# Substitutions in an antibody Fv modelled against an ArsR/SmtB family transcription factor

The target was an ArsR/SmtB family transcription factor from Gammaproteobacteria.

Target sequence: MSLPTSESLCSPQLFFKALAEPTRLKIILLLFKKTELCVCDFTQVFAMEQPRISRYLAELKGFDLIVGERRGKWVYYRLNINAGDWRYDVIQTTLAQQADFIKTELATLLSADNCC

Starting Fv, with heavy (HC) and light (LC) chains each numbered sequentially: VH: QVQLPESGPRLVKPSETLSLTCSVSGERMNYVHDKYTWIRQHPGKGLEWIGNIDVIEITNYSPSLKTRLTISIDTSKNQFYLRLNSATAADTAVYYCARMFGNVNDNGLLFKYIDVWGQGTTVTVSS VL: DIVMTQSPLSLPVTPGEPASISCRSSQSLLKPRGNQQLDWYLQKPGQSPQLLIYLVSKRFSGVPDRFSGSGSGTYFTLKISRVEAEDVGVYYCMQSTQAPYTFGQGTKVEIK

Predicted starting complex, target first:
């Protein structure tokens, strides 16, 4: 089944469906706080192999929620959601009120050396 | 209209802890990209950034002060705090709290600037 | 640490004339992806600092258009096209590209 167009991907149902999986939600919250992260940051933070992390990132990219940019051997990701978008406010409020959900991941990210 | 009055003792004895409170009014502390910031100005000198804290309690400290410095926040009271242990005369200054506004531009890049300053409070460290 | 160096440190001005203040950073403020985090603040006598210019060249809300900023890399300039009496005070550049965030030493602008 093909993914909907980018305009369909703005629907509330599809947005909340994309975030209903814990790892995808954590990736979105980490990207909201740090604005830009690369694949190795995620493998370190989640203690997962790169192919598994890449699958989560591909799912989020298919939901049109993140964009990637290749720089050398690594791909860097950022949110595809700007200030003024209602989804930006949902993510912001989620992080401001539920930061404990990513407490461990964020602590690892802030303490680790840059791996990219 | 956001305001950031500073409060705390104006005279601190050497070796004691310098403690200040910044009370934020006119907005709730809830935006994760805002940095609640302490800056000081020594007599006849320029501005020195001390450190900051955000609403999810991530701190960043000036390396020269880090070993003596604690910045904390209480979002339920809409306040953030400065503690500087083992004060010396070199800590005599006007202390400002400030909000560093953060936002993300159309390219997804974070930018920031200090858009609100407190009125400043003079702290003297003297015996 | 990125050291910010302002010139001149004292700038006597005549109202109606232009003024220019420079700010040099010890390291480039350019990032491969990122904004140049260079701001200008004015501290009028007896007051707290106030923001004039952010992101090198963007005027903050309510700042008159006689103030402009420019520059890139390690060299930045604040210009006042026609100085007014209300423009006296100490001007600071600030970088927030990397911690510790650092200010220039200030430029005192006064009427001669």
């Amino acid at each position: 089944m093909s993914l909907p167009t980018s305009e369909s991907l703005c629907s509330p149902q599809l947005f909340f469906k994309a975030l209903a999986e814990p790892t995808r939600l954590k990736i979105i919250l980490l990207l909201f706080k740090k604005t830009e992260l690369c694949v190795c940051d995620f493998t370190q933070v989640f203690a997962m192999e790169q192919p598994r992390i890449s699958r989560y990132l591909a799912e989020l990219k298919g939901f049109d929620l993140i964009v990637g940019e290749r720089r050398g051997k690594w791909v860097y990701y950022r949110l595809n959601i700007n200030a003024g978008d209602w989804r930006y406010d949902v993510i912001q409020t989620t992080l401001a009120q539920q930061a404990d959900f990513i407490k461990t991941e964020l602590a690892t990210l802030l303490s680790a050396d840059n791996c990219c | 209209q956001v305001q950031l009055p500073e409060s705390g003792p104006r005279l601190v004895k050497p070796s004691e802890t310098l403690s200040l409170t910044c009370s934020v009014s006119g907005e709730r502390m809830n935006y994760v990209h805002d940095k609640y910031t302490w800056i000081r100005q020594h007599p006849g000198k320029g501005l020195e950034w001390i450190g900051n804290i955000d609403v999810i309690e991530i701190t960043n400290y000036s390396p020269s002060l880090k070993t003596r410095l604690t910045i904390s926040i209480d979002t339920s009271k809409n306040q953030f705090y400065l503690r500087l242990n083992s004060a010396t005369a070199a800590d005599t200054a006007v202390y400002y709290c400030a909000r560093m506004f953060g936002n993300v531009n159309d390219n997804g890049l974070l930018f920031k600037y200090i858009d609100v300053w407190g009125q400043g409070t003079t702290v003297t460290v003297s015996s | 640490d990125i050291v910010m160096t302002q010139s001149p440190l004292s700038l006597p001005v005549t109202p109606g004339e232009p003024a220019s203040i420079s700010c040099r950073s010890s390291q480039s403020l350019l990032k491969p992806r990122g904004n140049q985090q260079l701001d200008w603040y004015l501290q009028k006598p007896g007051q707290s600092p106030q923001l004039l210019i952010y992101l090198v060249s963007k005027r903050f809300s309510g700042v008159p258009d006689r103030f402009s900023g420019s520059g890139s890399g390690t060299y930045f300039t604040l210009k006042i096209s026609r100085v007014e009496a209300e423009d006296v005070g100490v001007y600071y550049c600030m970088q927030s590209t990397q911690a510790p965030y650092t200010f220039g030493q200030g430029t005192k602008v006064e009427i001669k």

All structures and effects described here were computed, not measured.

## HC N30L/I56M and LC R33Q

HC N30 made a backbone hydrogen bond to target Q92, HC I56 lay against target K33 and A99, and LC R33 formed salt bridges with target E36 and E69. The predicted effect of replacing all three was strongly negative. The variant could not be placed reliably, so no single cause was identified, and the starting Fv remained the working design.

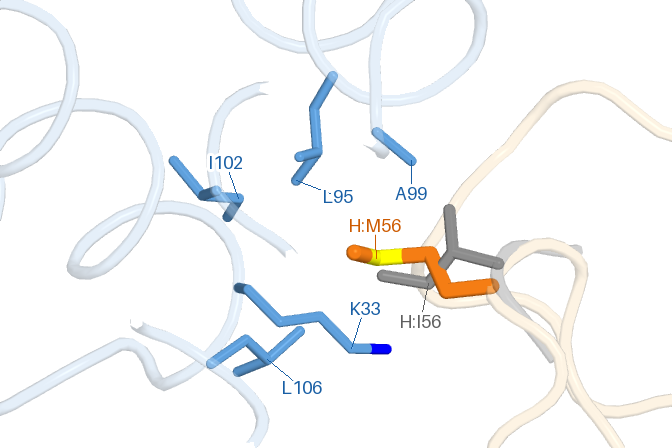
HC I56M near target K33, L95 and A99, with the old side chain in gray, the new one in orange and target residues in blue. Here and below, any dashes link polar atoms that lie close in one sampled model; the text counts only contacts that most of the models share.

## HC N30P/Y31S/D54I

Alongside the HC N30 backbone bond, HC Y31 hydrogen-bonded to target Y88 and touched Q92, while HC D54 paired with target K33. Predicted binding after these substitutions was much weaker, with no dependable pose. Proline lacks a backbone NH, serine has little reach and isoleucine cannot form a salt bridge, so each may have contributed.

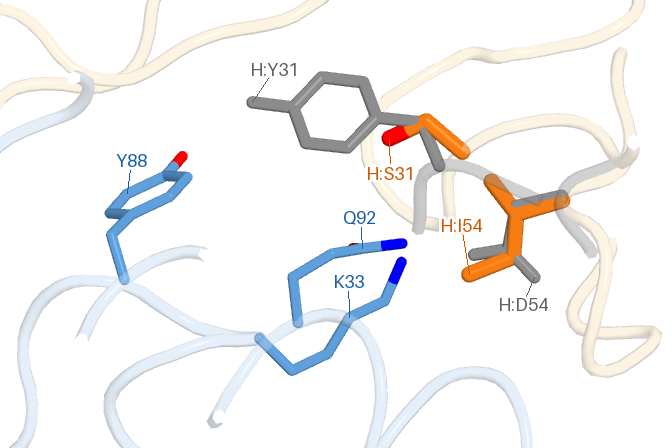
HC D54I/Y31S laid onto the earlier pose, with target K33, Y88 and Q92.

## HC N30F/V104W/D106N

HC N30 held target Q92 through a backbone bond, HC V104 only grazed target Y88, and HC D106 had no steady partner. Relative to the working design, predicted binding improved, and this variant replaced it.

HC F30 kept the backbone bond and added contacts with target T93, A96 and Q97 along a helix. HC W104 settled against target F32, L79 and Y88, while HC N106 brushed N82. The hydrogen bond to target Y88 passed from HC Y31 to HC N103, and LC R33 lost its salt bridge to target E36. Burial of the two aromatic side chains plausibly drove the gain, although the design did not separate the three substitutions.

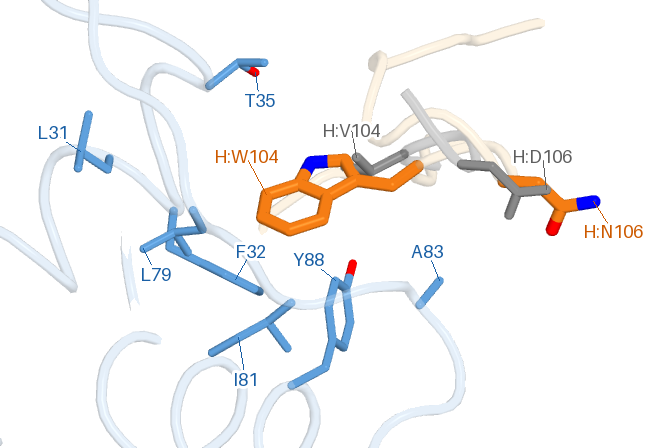
HC V104W/D106N with target F32, L79, Y88 and neighbouring residues.

## HC V32I/I56G and LC R33S

HC V32 sat against target Q92, L95 and A96, HC I56 against target K33, L95 and A99, and LC R33 against target R78. The substitutions probably cost a great deal of affinity, according to the prediction. No convincing complex emerged. Glycine would remove hydrophobic cover from target L95 and A99, which may account for part of the loss.

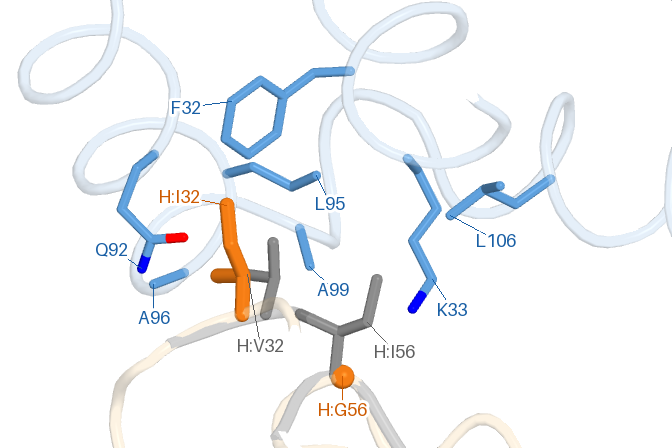
HC V32I/I56G laid onto the earlier pose, with target Q92, L95, A96 and A99.

## HC R28Y/W104Y and LC R33K

HC R28 just reached target Q97, HC W104 contacted target F32, L79 and Y88, and LC R33 rested on target R78. The computed effect on binding was sharply negative, and the pose became uncertain. A smaller, more polar ring might fill the tryptophan site less well, but that substitution was not tested alone.

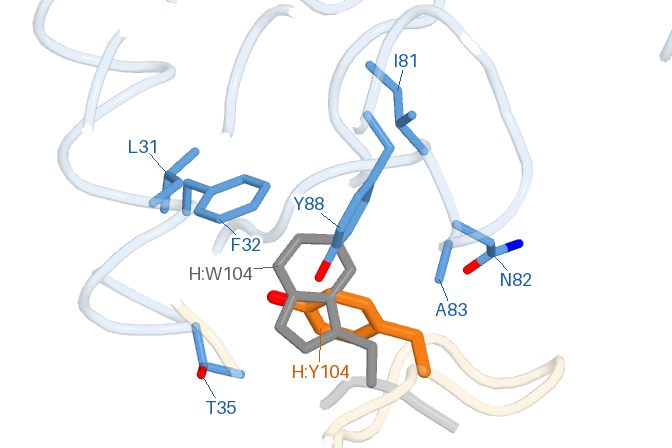
HC W104Y near target F32, I81 and Y88.

## HC F30V/V32L/N103R

HC F30 covered target T93, A96 and Q97, HC V32 made backbone bonds to target K33 and Q92, and HC N103 hydrogen-bonded to target Y88. Modelled binding after these substitutions was far weaker.

HC V30 retained only the backbone bond to target Q92. HC L32 kept the hydrophobic contacts and reached target F32, but lost the bond to K33. HC R103 merely skimmed target Y88, and HC Y31 left Q92. The loss probably reflected several weakened contacts around the same helix.

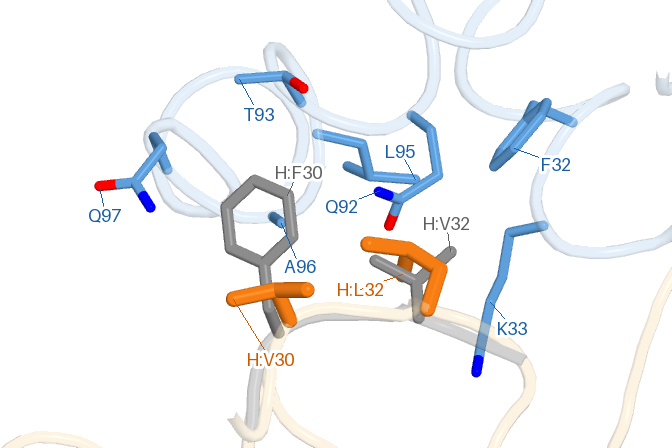
HC V32L/F30V with target F32, Q92, T93, A96 and Q97.

## HC F30D

The HC F30 ring lay across target T93, A96 and Q97. With aspartate in its place, predicted binding deteriorated greatly.

The backbone bond to target Q92 survived, but the side-chain contacts disappeared. HC Y31 took back the bond to target Y88 from HC N103, and LC R33 paired with target E69, without making up the deficit. This single substitution suggested that the uncharged helical patch favored a large hydrophobic ring over a short, charged group that is costly to desolvate.

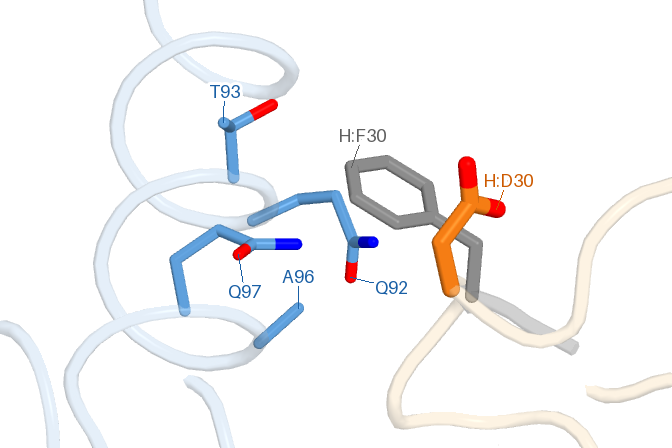
HC F30D beside target Q92, T93, A96 and Q97.

## HC H33F/I56E/G108N

HC H33 hydrogen-bonded to the backbone of target F32, HC I56 contacted target K33, L95 and A99, and HC G108 lightly touched target T35 and R78. The prediction pointed to a large loss of affinity and gave no trustworthy pose. Phenylalanine cannot supply the histidine's hydrogen bond, and glutamate would put charge beside nonpolar residues; either could have mattered.

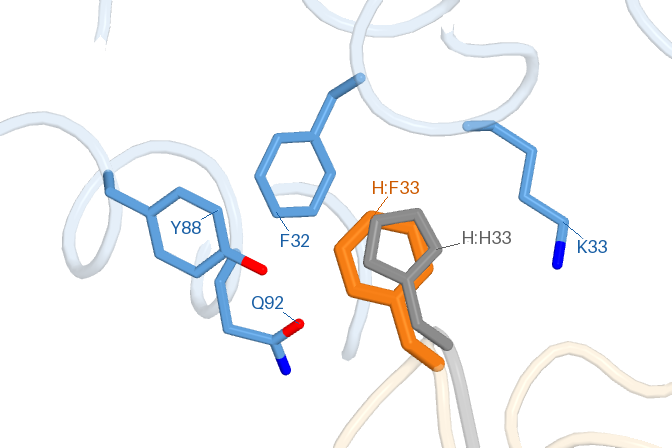
HC H33F laid onto the earlier pose, with target F32, K33, Y88 and Q92.

## HC N105L

HC N105 had no consistent contact with the target. The predicted effect of leucine was essentially neutral, and the working design was unchanged. HC L105 only brushed target N82, consistent with a peripheral position. Neighbouring HC W104 gained contacts with target T35 and A83 and a hydrogen bond to Y88, without evident benefit.

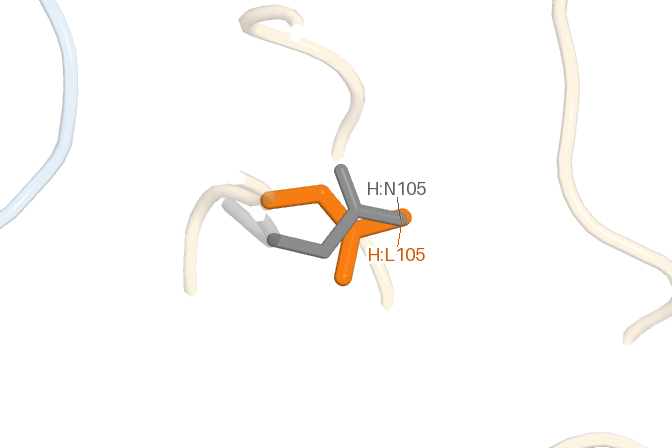
HC N105L, with no target residue close enough to be drawn.

## HC Y31M/D54S and LC R33K

HC Y31 rested on target Q92, HC D54 formed a salt bridge with target K33, and LC R33 lay against target R78, near R71. Predicted binding after the substitutions was much weaker, and the Fv found no settled position. Serine would leave target K33 without its counter-charge, one possible cause among the three.

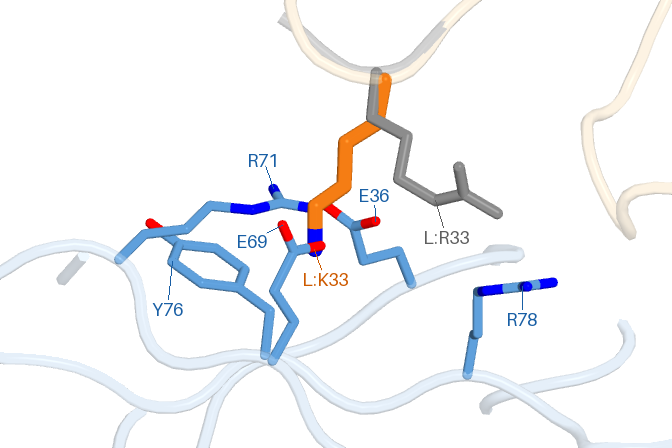
LC R33K laid onto the earlier pose, with target E36, E69, R71 and R78.

## HC Y31G/V32L and LC R33E

HC Y31 and V32 both contacted target Q92, with HC V32 also covering L95 and A96, while LC R33 sat near target R71 and R78. Relative to the working design, modelled binding fell steeply, leaving no reliable pose. Glutamate might have suited the target arginines but could also have been repelled by nearby E36 and E69, and the two HC substitutions may have loosened the hold of CDR-H1 on the helix.

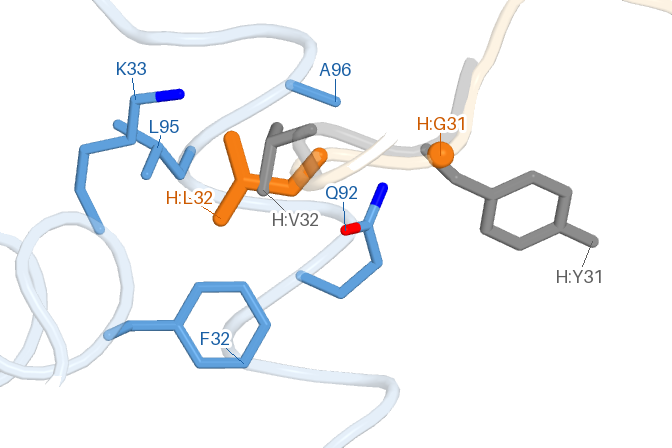
HC V32L/Y31G laid onto the earlier pose, with target F32, Q92, L95 and A96.

## HC V32Y

HC V32 fitted against target Q92, L95 and A96 and made backbone bonds to K33 and Q92. Tyrosine was predicted to bring a major loss of affinity, and the complex could not be modelled with confidence. As the only substitution, it suggested that this site had too little room for a bulky ring.

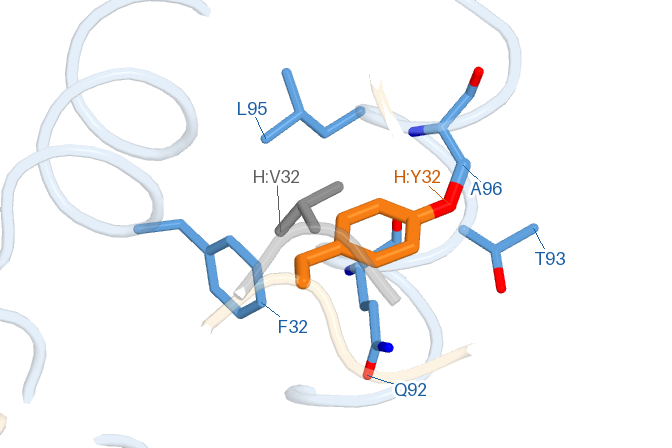
HC V32Y with target F32, Q92, L95 and A96.

## HC F101K

HC F101, in CDR-H3, had no steady target partner. The predicted effect of lysine was positive, and this variant became the working design.

HC K101 also stayed clear of the target. HC W104, however, gained a hydrogen bond to the backbone of target I81 and contacts with N82 and A83, while HC N103 lost its bond to target Y88. The lysine may have acted indirectly, by changing how the loop presented the tryptophan.

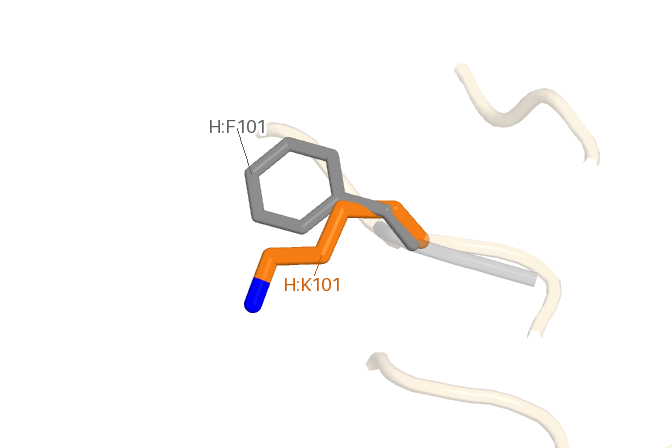
HC F101K, with no target residue close enough to be drawn.

## HC N103H/N105L and LC P32Y

HC N103 and LC P32 made no consistent target contacts, and HC N105 grazed target N82. Computed binding after these substitutions was stronger, and all three were carried forward.

LC Y32 lay against target E69 and R71 on a strand, HC L105 brushed target I81 and A83, and HC H103 remained unengaged. HC V32 reached target F32, whereas HC W104 left N82 and LC R33 lost a salt bridge to E69. Tyrosine can stack against long charged side chains, making LC Y32 a plausible contributor, but it was not isolated.

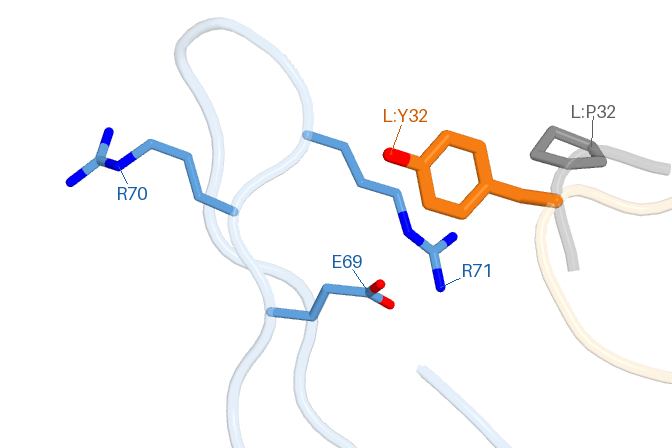
LC P32Y with target E69, R70 and R71.

## HC R28K/D54Y and LC Y32R

HC R28 skimmed target Q97, HC D54 paired with target K33, and LC Y32 covered target E69 and R71. Against the working design, predicted binding deteriorated severely, with no credible pose. Removing the salt bridge and placing another positive charge beside target R71 could both have contributed.

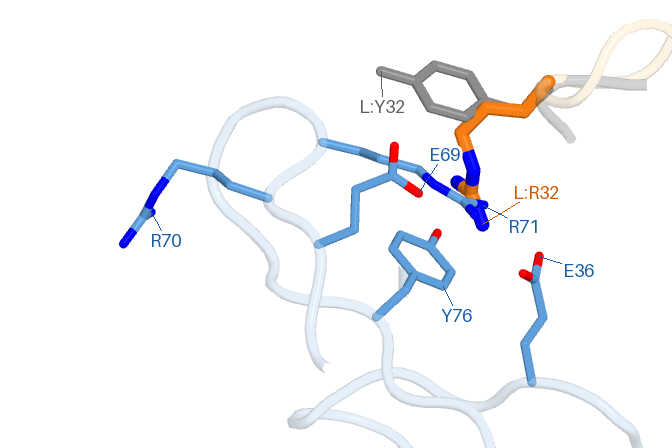
LC Y32R laid onto the earlier pose, with target E69, R70 and R71.

## HC G108D

HC G108 lightly touched target T35, L79 and I81. The prediction indicated a probable loss of affinity, and the substitution was not kept.

HC D108 rested against target R78 without forming a salt bridge. LC R33 paired with target E69 again, but HC N106 lost its contact with target N82. The added side chain may have displaced CDR-H3, although the contacts did not clearly explain the result.

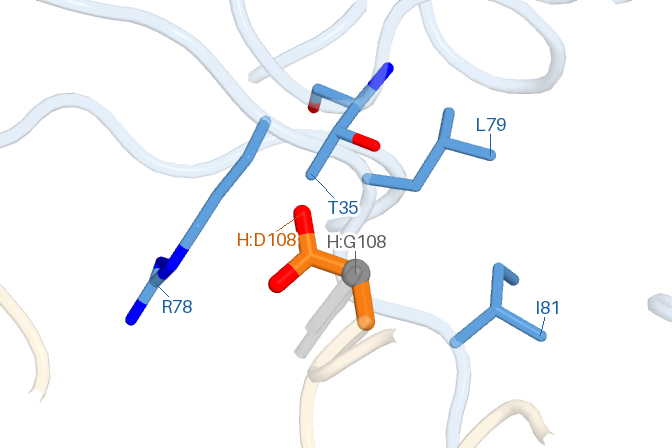
HC G108D with target T35, R78, L79 and I81.

## The resulting Fv and the target's preferences

The best design carried HC N30F/F101K/N103H/V104W/N105L/D106N and LC P32Y. It had a confidently modelled interface and was predicted to bind far better than the starting Fv.

Final sequence: VH: QVQLPESGPRLVKPSETLSLTCSVSGERMFYVHDKYTWIRQHPGKGLEWIGNIDVIEITNYSPSLKTRLTISIDTSKNQFYLRLNSATAADTAVYYCARMKGHWLNNGLLFKYIDVWGQGTTVTVSS VL: DIVMTQSPLSLPVTPGEPASISCRSSQSLLKYRGNQQLDWYLQKPGQSPQLLIYLVSKRFSGVPDRFSGSGSGTYFTLKISRVEAEDVGVYYCMQSTQAPYTFGQGTKVEIK

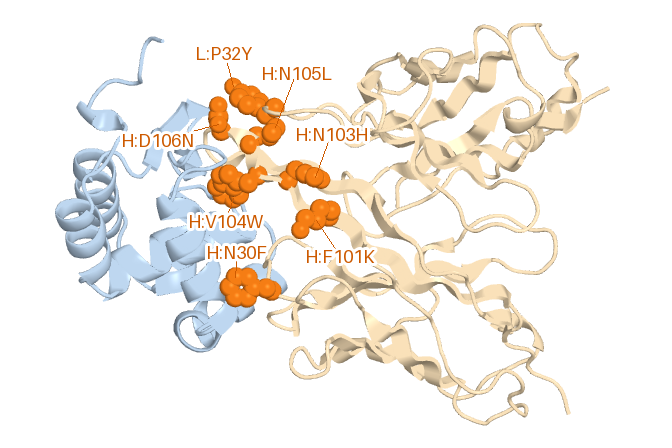
The whole final complex, with the target in pale blue, the Fv in pale orange and side chains that differ from the start as orange spheres.

The predictions favored an interface centred on the target helix spanning Q92 to A99, with a large hydrophobic ring at HC 30 and a compact valine at HC 32. Single substitutions gave direct support at both positions, and for lysine at HC 101, away from the interface.

Less direct evidence favored tryptophan at HC 104 against target F32, L79 and Y88, and tyrosine at LC 32 over target E69 and R71. The best design also retained HC H33 for its bond to the target F32 backbone, HC D54 opposite target K33, and aliphatic HC I56 and I58 against target L95, A99, L106 and L110.

The predictions argued against aspartate at HC 30 or 108 and a bulky ring at HC 32. Every design that replaced HC Y31, D54 or I56, or LC R33, also lost its pose, but always with other substitutions present, so those residues warranted caution without being shown to be essential.